Target, ketopantoate hydroxymethyltransferase from Bacillales: MITSHYLNEMATFTRGKVQKVVLNGSYEITGFQIKEVSEEELIMQYMVPNGSVAEITLLELKDSADQVISTNVVNVPITADSLLLHTIKLLEG

Starting nanobody binder: QVQLQESGGGLVQAGDSLRLSCAASGRTSSAYYVGWFRQAPGKEREFVAGIGVRYDITHYADFVKGRFTISRDNVKNTVYLQMNSLKPEDTAVYYCAAASFSFSGYNENFYDYWGQGTQVTVSS

Predicted structure:
Amino acid sequence: MITSHYLNEMATFTRGKVQKVVLNGSYEITGFQIKEVSEEELIMQYMVPNGSVAEITLLELKDSADQVISTNVVNVPITADSLLLHTIKLLEG
Amino acid sequence: QVQLQESGGGLVQAGDSLRLSCAASGRTSSAYYVGWFRQAPGKEREFVAGIGVRYDITHYADFVKGRFTISRDNVKNTVYLQMNSLKPEDTAVYYCAAASFSFSGYNENFYDYWGQGTQVTVSS
């Protein structure tokens, strides 16, 4: 069983790698209002501006080398500036 | 499934305070964030305030202007909205909602679970 300390270190490592959010494969967000680790969770907050995409269908987190860290398939219309609180929970298997 | 029940609404006069409660039941461990929304007659539903279930991250809509405070009691699985200095324009049905995705925010489409709503009426 992976210890809470080590799960926290994995979350901290992941925080260090996240550089951008990519919507629908093309729209990039690099400004994070929050990018913090609490226990085993990476917690991010960023703004999806009105006019960026009509709807989010794919949401990716990428590192500085354009490697995908996480992928989410969603269906979220964007009709106004949308503040997203985005949480990744590190889980032991 | 998470089930949400609002309470605490009512008729009050401008300047009064109310505290709304959102009690959660069911698979509450799958919820990451609880938001309050409101809908006045003839208007779209709009975000009021939100709070993380496991951490102290809170958000407020600009129109709140420090009048409302969101809080939680994890022992009771209840989120509270303390509404002070109420104005007639705060009249609406107030809904609590929970996001079970990793995403939440101002956009109601991120919320999977919704309460039935509680009416708040503020007379001048």

In the starting model, the binder's CDR3 paired backbone to backbone with the target strand carrying Leu83, Leu85 and Thr87, while CDR2 lay against target Glu41, Ile43 and Gln45. Numbering is sequential along each chain, not an antibody scheme. All structures and effects on binding were computed, and none was tested experimentally.

## Round 1: position 110

The verdict on changing binder phenylalanine 110 to tyrosine was reduced predicted binding. Phe110 had rested against target Val76 and Leu84, a greasy surface where an added hydroxyl may be unwelcome. The variant could not be placed reliably.

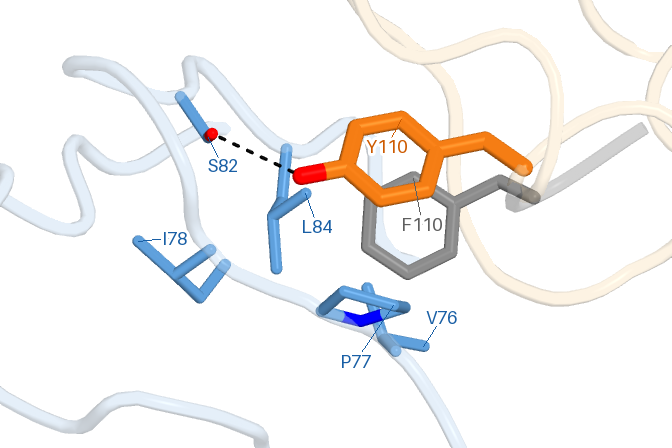
Phenylalanine 110 (gray) to tyrosine (orange), with target residues including Val76 and Leu84 in blue. Here and below, any dashes link polar atoms that lie close in one sampled model; some don't hold up in repeat predictions, and the text doesn't count them.

## Round 2: position 103

Changing phenylalanine 103 to asparagine produced weaker predicted binding. The ring had packed against target Leu59, Asn72, Val74, Leu84 and His86. A small polar amide probably could not replace that packing, though no dependable pose emerged.

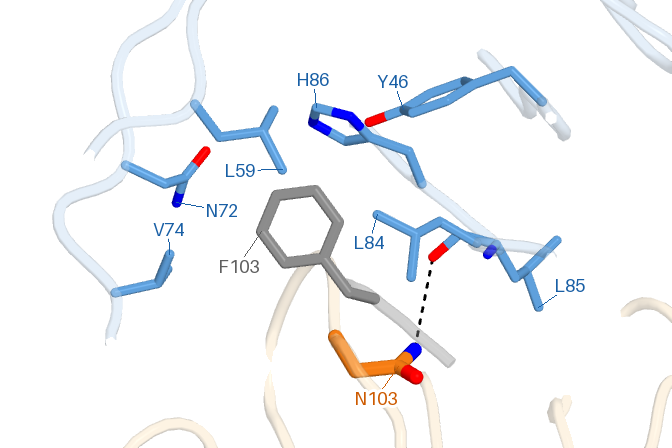
Phenylalanine 103 to asparagine, near target Leu59, Val74 and Leu84.

## Round 3: position 102

With serine 102 changed to leucine, predicted binding stayed roughly put. Ser102 had hydrogen bonded to the backbone of target Thr87 through both backbone and side chain. Leucine lacks the hydroxyl, but its uncertain placement left the tolerance unexplained, and it was not kept.

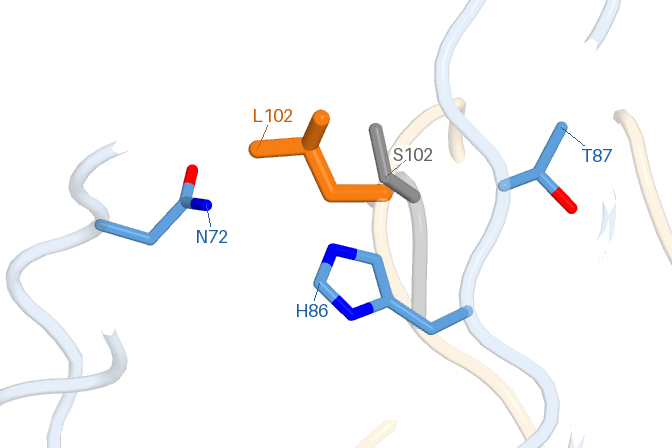
Serine 102 to leucine, near target Asn72, His86 and Thr87.

## Round 4: position 55

The thing to know about tyrosine 55 to arginine was that it weakened the modeled interaction. Tyr55 had covered target Ile43 and Leu85 and hydrogen bonded to Thr87. Arginine gave no trustworthy pose; a flexible, charged chain may substitute poorly for that ring.

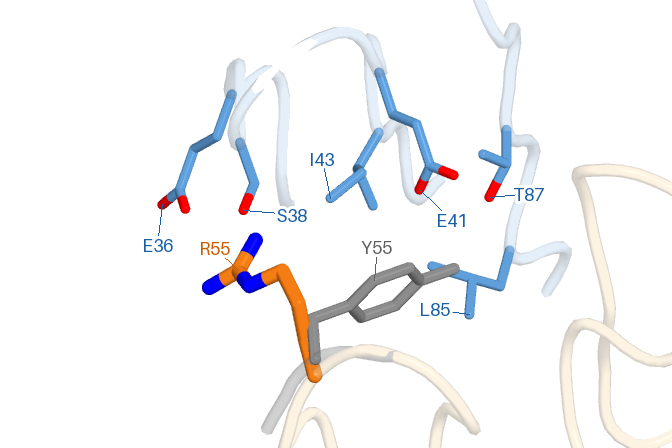
Tyrosine 55 to arginine, laid onto the parent's pose beside target Ile43, Leu85 and Thr87.

## Round 5: position 110

The verdict on phenylalanine 110 to tryptophan was reduced computed binding. Whether contact with target Val76 and Leu84 survived was unclear, as the pose was uncertain. Together with tyrosine, this suggested a spot unsuited to larger, more polar rings.

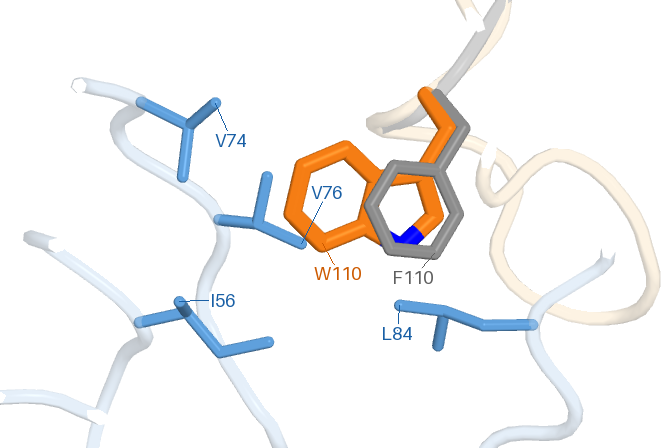
Phenylalanine 110 to tryptophan, overlaid on the parent's pose near target Val76 and Leu84.

## Round 6: position 57

Isoleucine 57 to glutamine produced weaker predicted binding. Ile57 had touched target Ile43 and Leu85, nonpolar neighbors that presumably offered an amide little, and the variant found no convincing placement. The starting design remained the parent sequence.

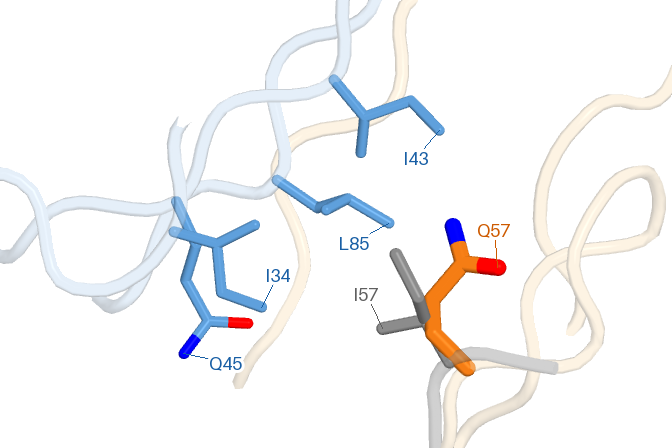
Isoleucine 57 to glutamine, superimposed on the parent's pose near target Ile43 and Leu85.

## Round 7: position 106

With tyrosine 106 changed to threonine, predicted binding went up sharply. Thr106 preserved the backbone pairing and packing with target Leu83 and added a hydrogen bond to that residue's backbone. Threonine holds its hydroxyl near the main chain, which plausibly reinforced the strand pairing.

Elsewhere, binder Phe101 gained contact with target Glu41, Thr87 and Ile88, while binder Ser102 lost its side-chain bond to Thr87. This became the parent sequence.

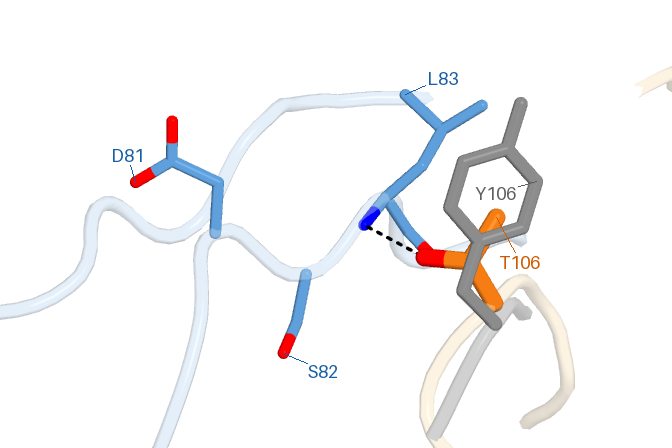
Tyrosine 106 to threonine, beside target Asp81, Ser82 and Leu83.

## Round 8: positions 103 and 105

The thing to know about phenylalanine 103 to histidine with glycine 105 to leucine was that the pair greatly weakened the modeled interaction. Phe103 had lain against target Leu59, Asn72, Leu84 and His86, while Gly105 had only grazed target Leu83 and Leu85. No reliable pose resulted. Polarity at 103, crowding at 105, or both could have been responsible.

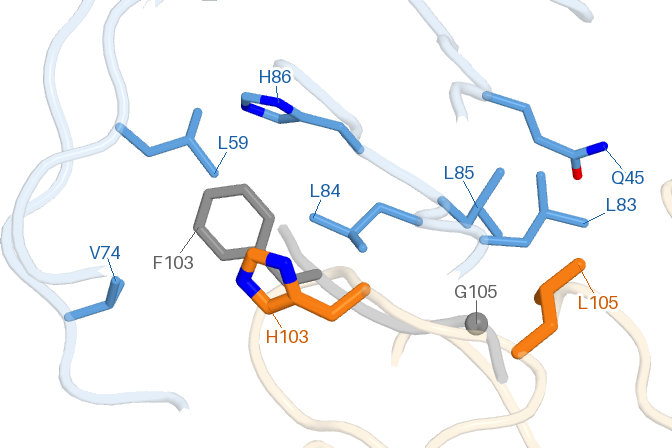
Phenylalanine 103 to histidine and glycine 105 to leucine, near target Leu83, Leu84 and Leu85.

## Round 9: position 104

The verdict on serine 104 to glutamine was greatly reduced predicted binding. Ser104 had paired with the backbone of target Leu85. A longer side chain may not fit so close to the strand, although the variant's position was too uncertain to confirm this.

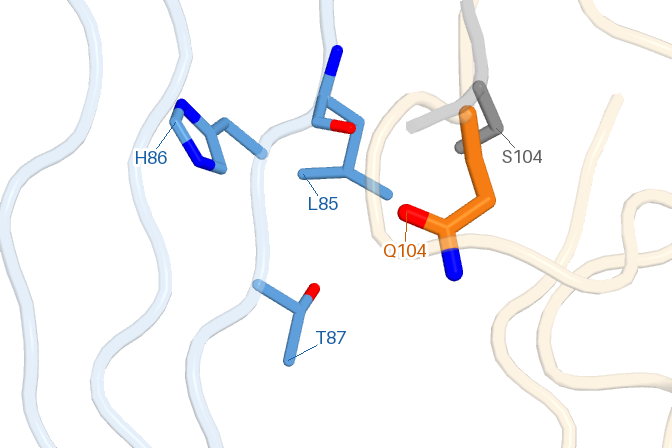
Serine 104 to glutamine, beside target Leu85, His86 and Thr87.

## Round 10: position 103

Phenylalanine 103 to asparagine, now in the Thr106 background, produced much weaker predicted binding. Removing the ring that had contacted target Leu59, Asn72, Leu84 and His86 again left no dependable pose, supporting a need for nonpolar bulk here.

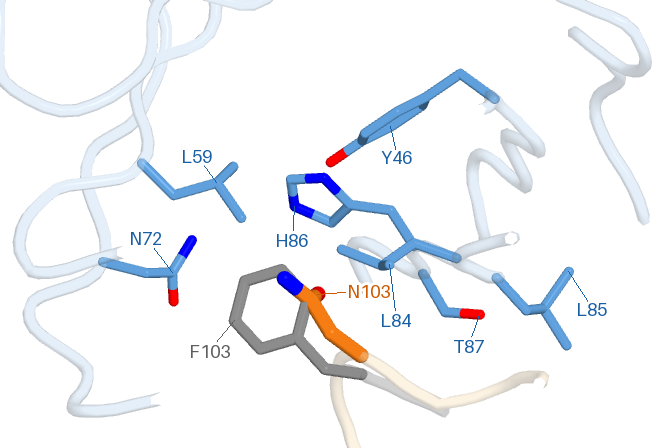
Phenylalanine 103 to asparagine, near target Leu59, Asn72, Leu84 and His86.

## Round 11: positions 57 and 101

With isoleucine 57 changed to leucine and phenylalanine 101 to tyrosine, predicted binding stayed about level. Leu57 touched target Leu85 in place of Ile43. Tyr101 still lay against target Thr87, Ile88 and Lys89, giving up Glu41 but hydrogen bonding to the Lys89 backbone. Binder His59 lost hold of target Gln45. Gains and losses may have cancelled, and neither change was kept.

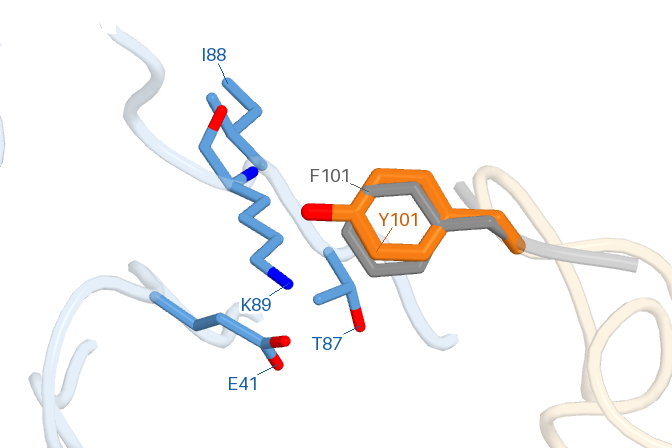
Phenylalanine 101 to tyrosine, near target Glu41, Thr87, Ile88 and Lys89.

## Round 12: positions 32 and 103

The main point about tyrosine 32 to tryptophan with phenylalanine 103 to tyrosine was that they weakened the modeled interaction. Tyr32 had merely brushed target Glu41, whereas Trp32 reached target Thr87 and Lys89. Tyr103 kept target Leu84 but exchanged Leu59, Asn72 and His86 for Val74 and Val76, perhaps because its hydroxyl suited the original spot poorly.

Binder Ile57 gained target Leu85, but binder His59 and Phe101 lost target Gln45 and Glu41, respectively. Neither change could be blamed alone.

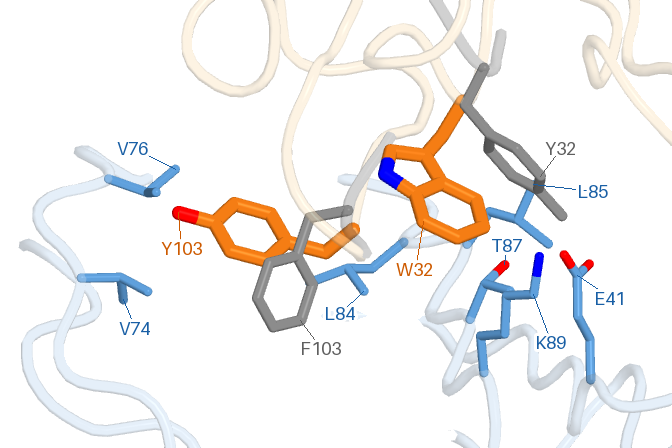
Phenylalanine 103 to tyrosine and tyrosine 32 to tryptophan, near target Val74, Leu84, Thr87 and Lys89.

## Round 13: positions 52 and 103

The verdict on glycine 52 to tyrosine with phenylalanine 103 to isoleucine was greatly improved predicted binding. Where glycine had made no lasting contact, Tyr52 hydrogen bonded to target Glu41 and covered Leu85 and Thr87, apparently filling unused space. Ile103 retained the ring's partners, suggesting that an aliphatic side chain could serve there.

Binder Arg54 gained a salt bridge to target Glu40 and packing against Glu41, and binder Tyr55 bonded to the backbone of target Ser38. Binder Phe101 lost the contacts acquired in round 7. Both changes entered the parent sequence, their separate contributions unresolved.

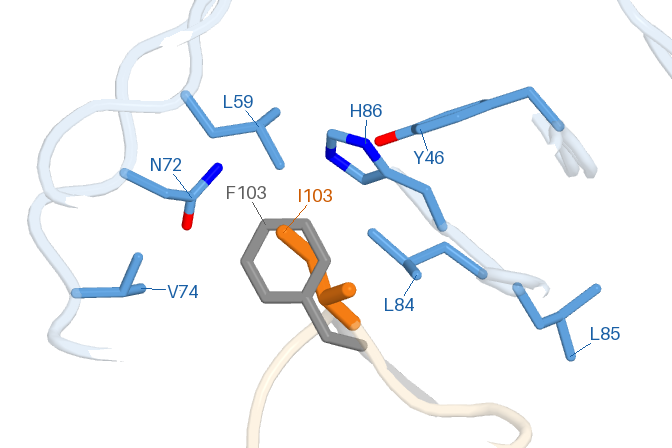
Phenylalanine 103 to isoleucine, near target Leu59, Asn72, Leu84 and His86.

## Round 14: position 109

Asparagine 109 to glycine produced tighter predicted binding. Asn109 had leaned on target Val76 and Pro77, whereas glycine only skimmed Val76, and binder Tyr55 lost a hydrogen bond to target Glu41. The contacts did not explain the gain; glycine may have eased loop strain. The change joined the parent sequence.

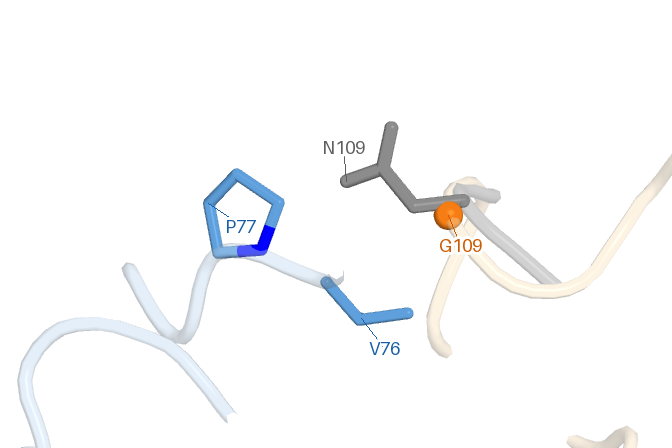
Asparagine 109 to glycine, beside target Val76 and Pro77.

## Round 15: position 104

With serine 104 changed to threonine, predicted binding went down. Backbone pairing with target Leu85 persisted, but binder Tyr55 lost its hydrogen bond to target Glu39. As with glutamine, extra bulk may have disturbed how the loop sat.

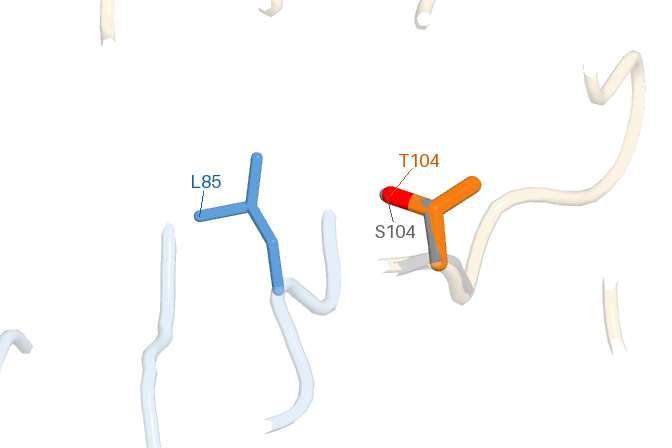
Serine 104 to threonine, beside target Leu85.

## Round 16: positions 55 and 110

The thing to know about tyrosine 55 to threonine with phenylalanine 110 to tyrosine was that they severely weakened the modeled interaction. Tyr55 had packed against target Ser38 and Ile43 and bonded to Ser38 and Glu39; the shorter threonine scarcely reached Ser38. Tyr110 kept target Val76 and Leu84 and added a hydrogen bond to Ser82.

Binder Tyr52 gained target Ile43, but the salt bridge to target Glu40 disappeared, as did packing by binder His59 and Asn107 against target Gln45 and Ser82. Given the earlier rounds, both changes probably contributed.

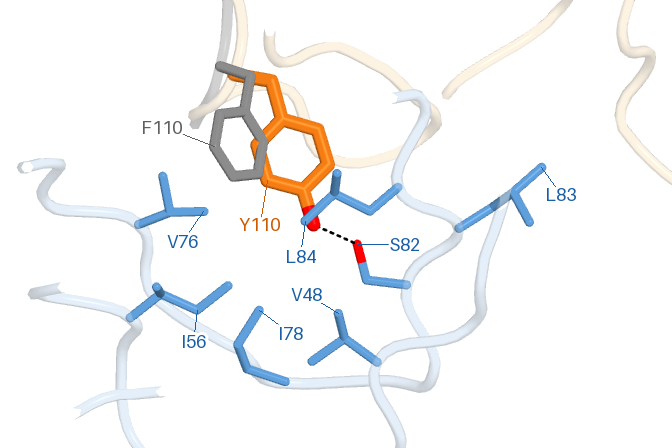
Phenylalanine 110 to tyrosine, near target Val76, Ser82 and Leu84.

## Round 17: position 52

The verdict on tyrosine 52 to asparagine was sharply reduced predicted binding. Asn52 lost target Glu41 and hardly reached Leu85 and Thr87. Binder Tyr55 switched from target Glu39 to Glu41, and binder Arg54 lost target Glu40. Like glycine, asparagine seemed too small to span the gap, supporting a substantial role for Tyr52.

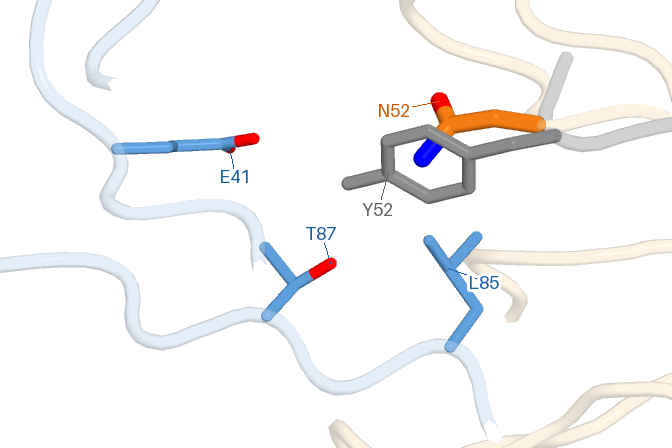
Tyrosine 52 to asparagine, near target Glu41, Leu85 and Thr87.

## Round 18: position 54

Arginine 54 to lysine produced weaker predicted binding. Both formed salt bridges with target Glu39, Glu40 and Glu41 and sat near the like charge of target Lys89, so charge alone did not explain the difference. The cost may have been indirect: binder Tyr55 lost its bond to target Glu39, and binder His59 its packing against target Gln45.

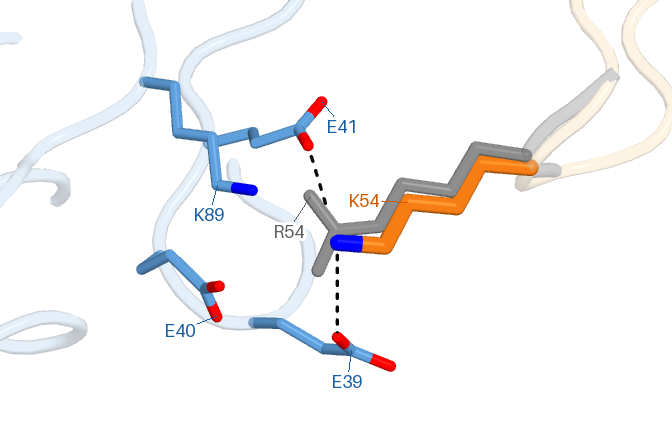
Arginine 54 to lysine, near target Glu39, Glu40, Glu41 and Lys89.

## The resulting design

The best design came from round 14 and was predicted to bind far better than the start. It carried glycine 52 to tyrosine, phenylalanine 103 to isoleucine, tyrosine 106 to threonine and asparagine 109 to glycine.

Final sequence: QVQLQESGGGLVQAGDSLRLSCAASGRTSSAYYVGWFRQAPGKEREFVAGIYVRYDITHYADFVKGRFTISRDNVKNTVYLQMNSLKPEDTAVYYCAAASFSISGTNEGFYDYWGQGTQVTVSS

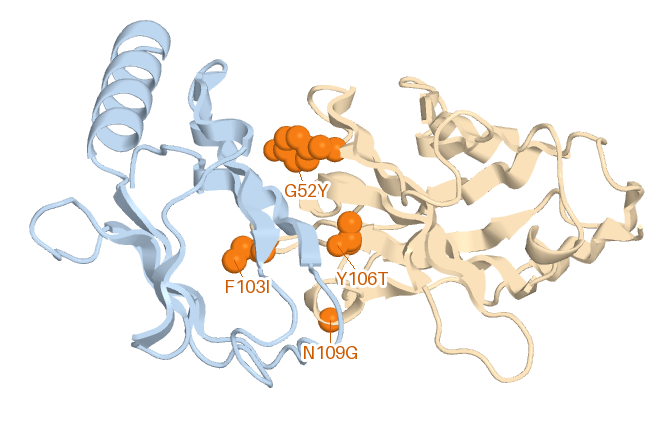
The final complex, with the target pale blue, the binder pale orange and side chains differing from the start as orange spheres.

The predictions favored a CDR3 whose positions 102, 104 and 106 paired with the backbone of target Thr87, Leu85 and Leu83, with a small serine at 104 and threonine's short-reaching hydroxyl at 106. Nonpolar binder Ile103 and Phe110 covered the patch around target Leu84, and glycine was preferred over asparagine at binder position 109.

In CDR2, the predictions favored tyrosines at 52 and 55 for combined packing and hydrogen bonding, arginine at 54 facing the target's run of glutamates, and an aliphatic residue at 57. They argued against polar replacements at 57 and 103, added bulk at 104, larger rings at 110, and giving up either of those tyrosines.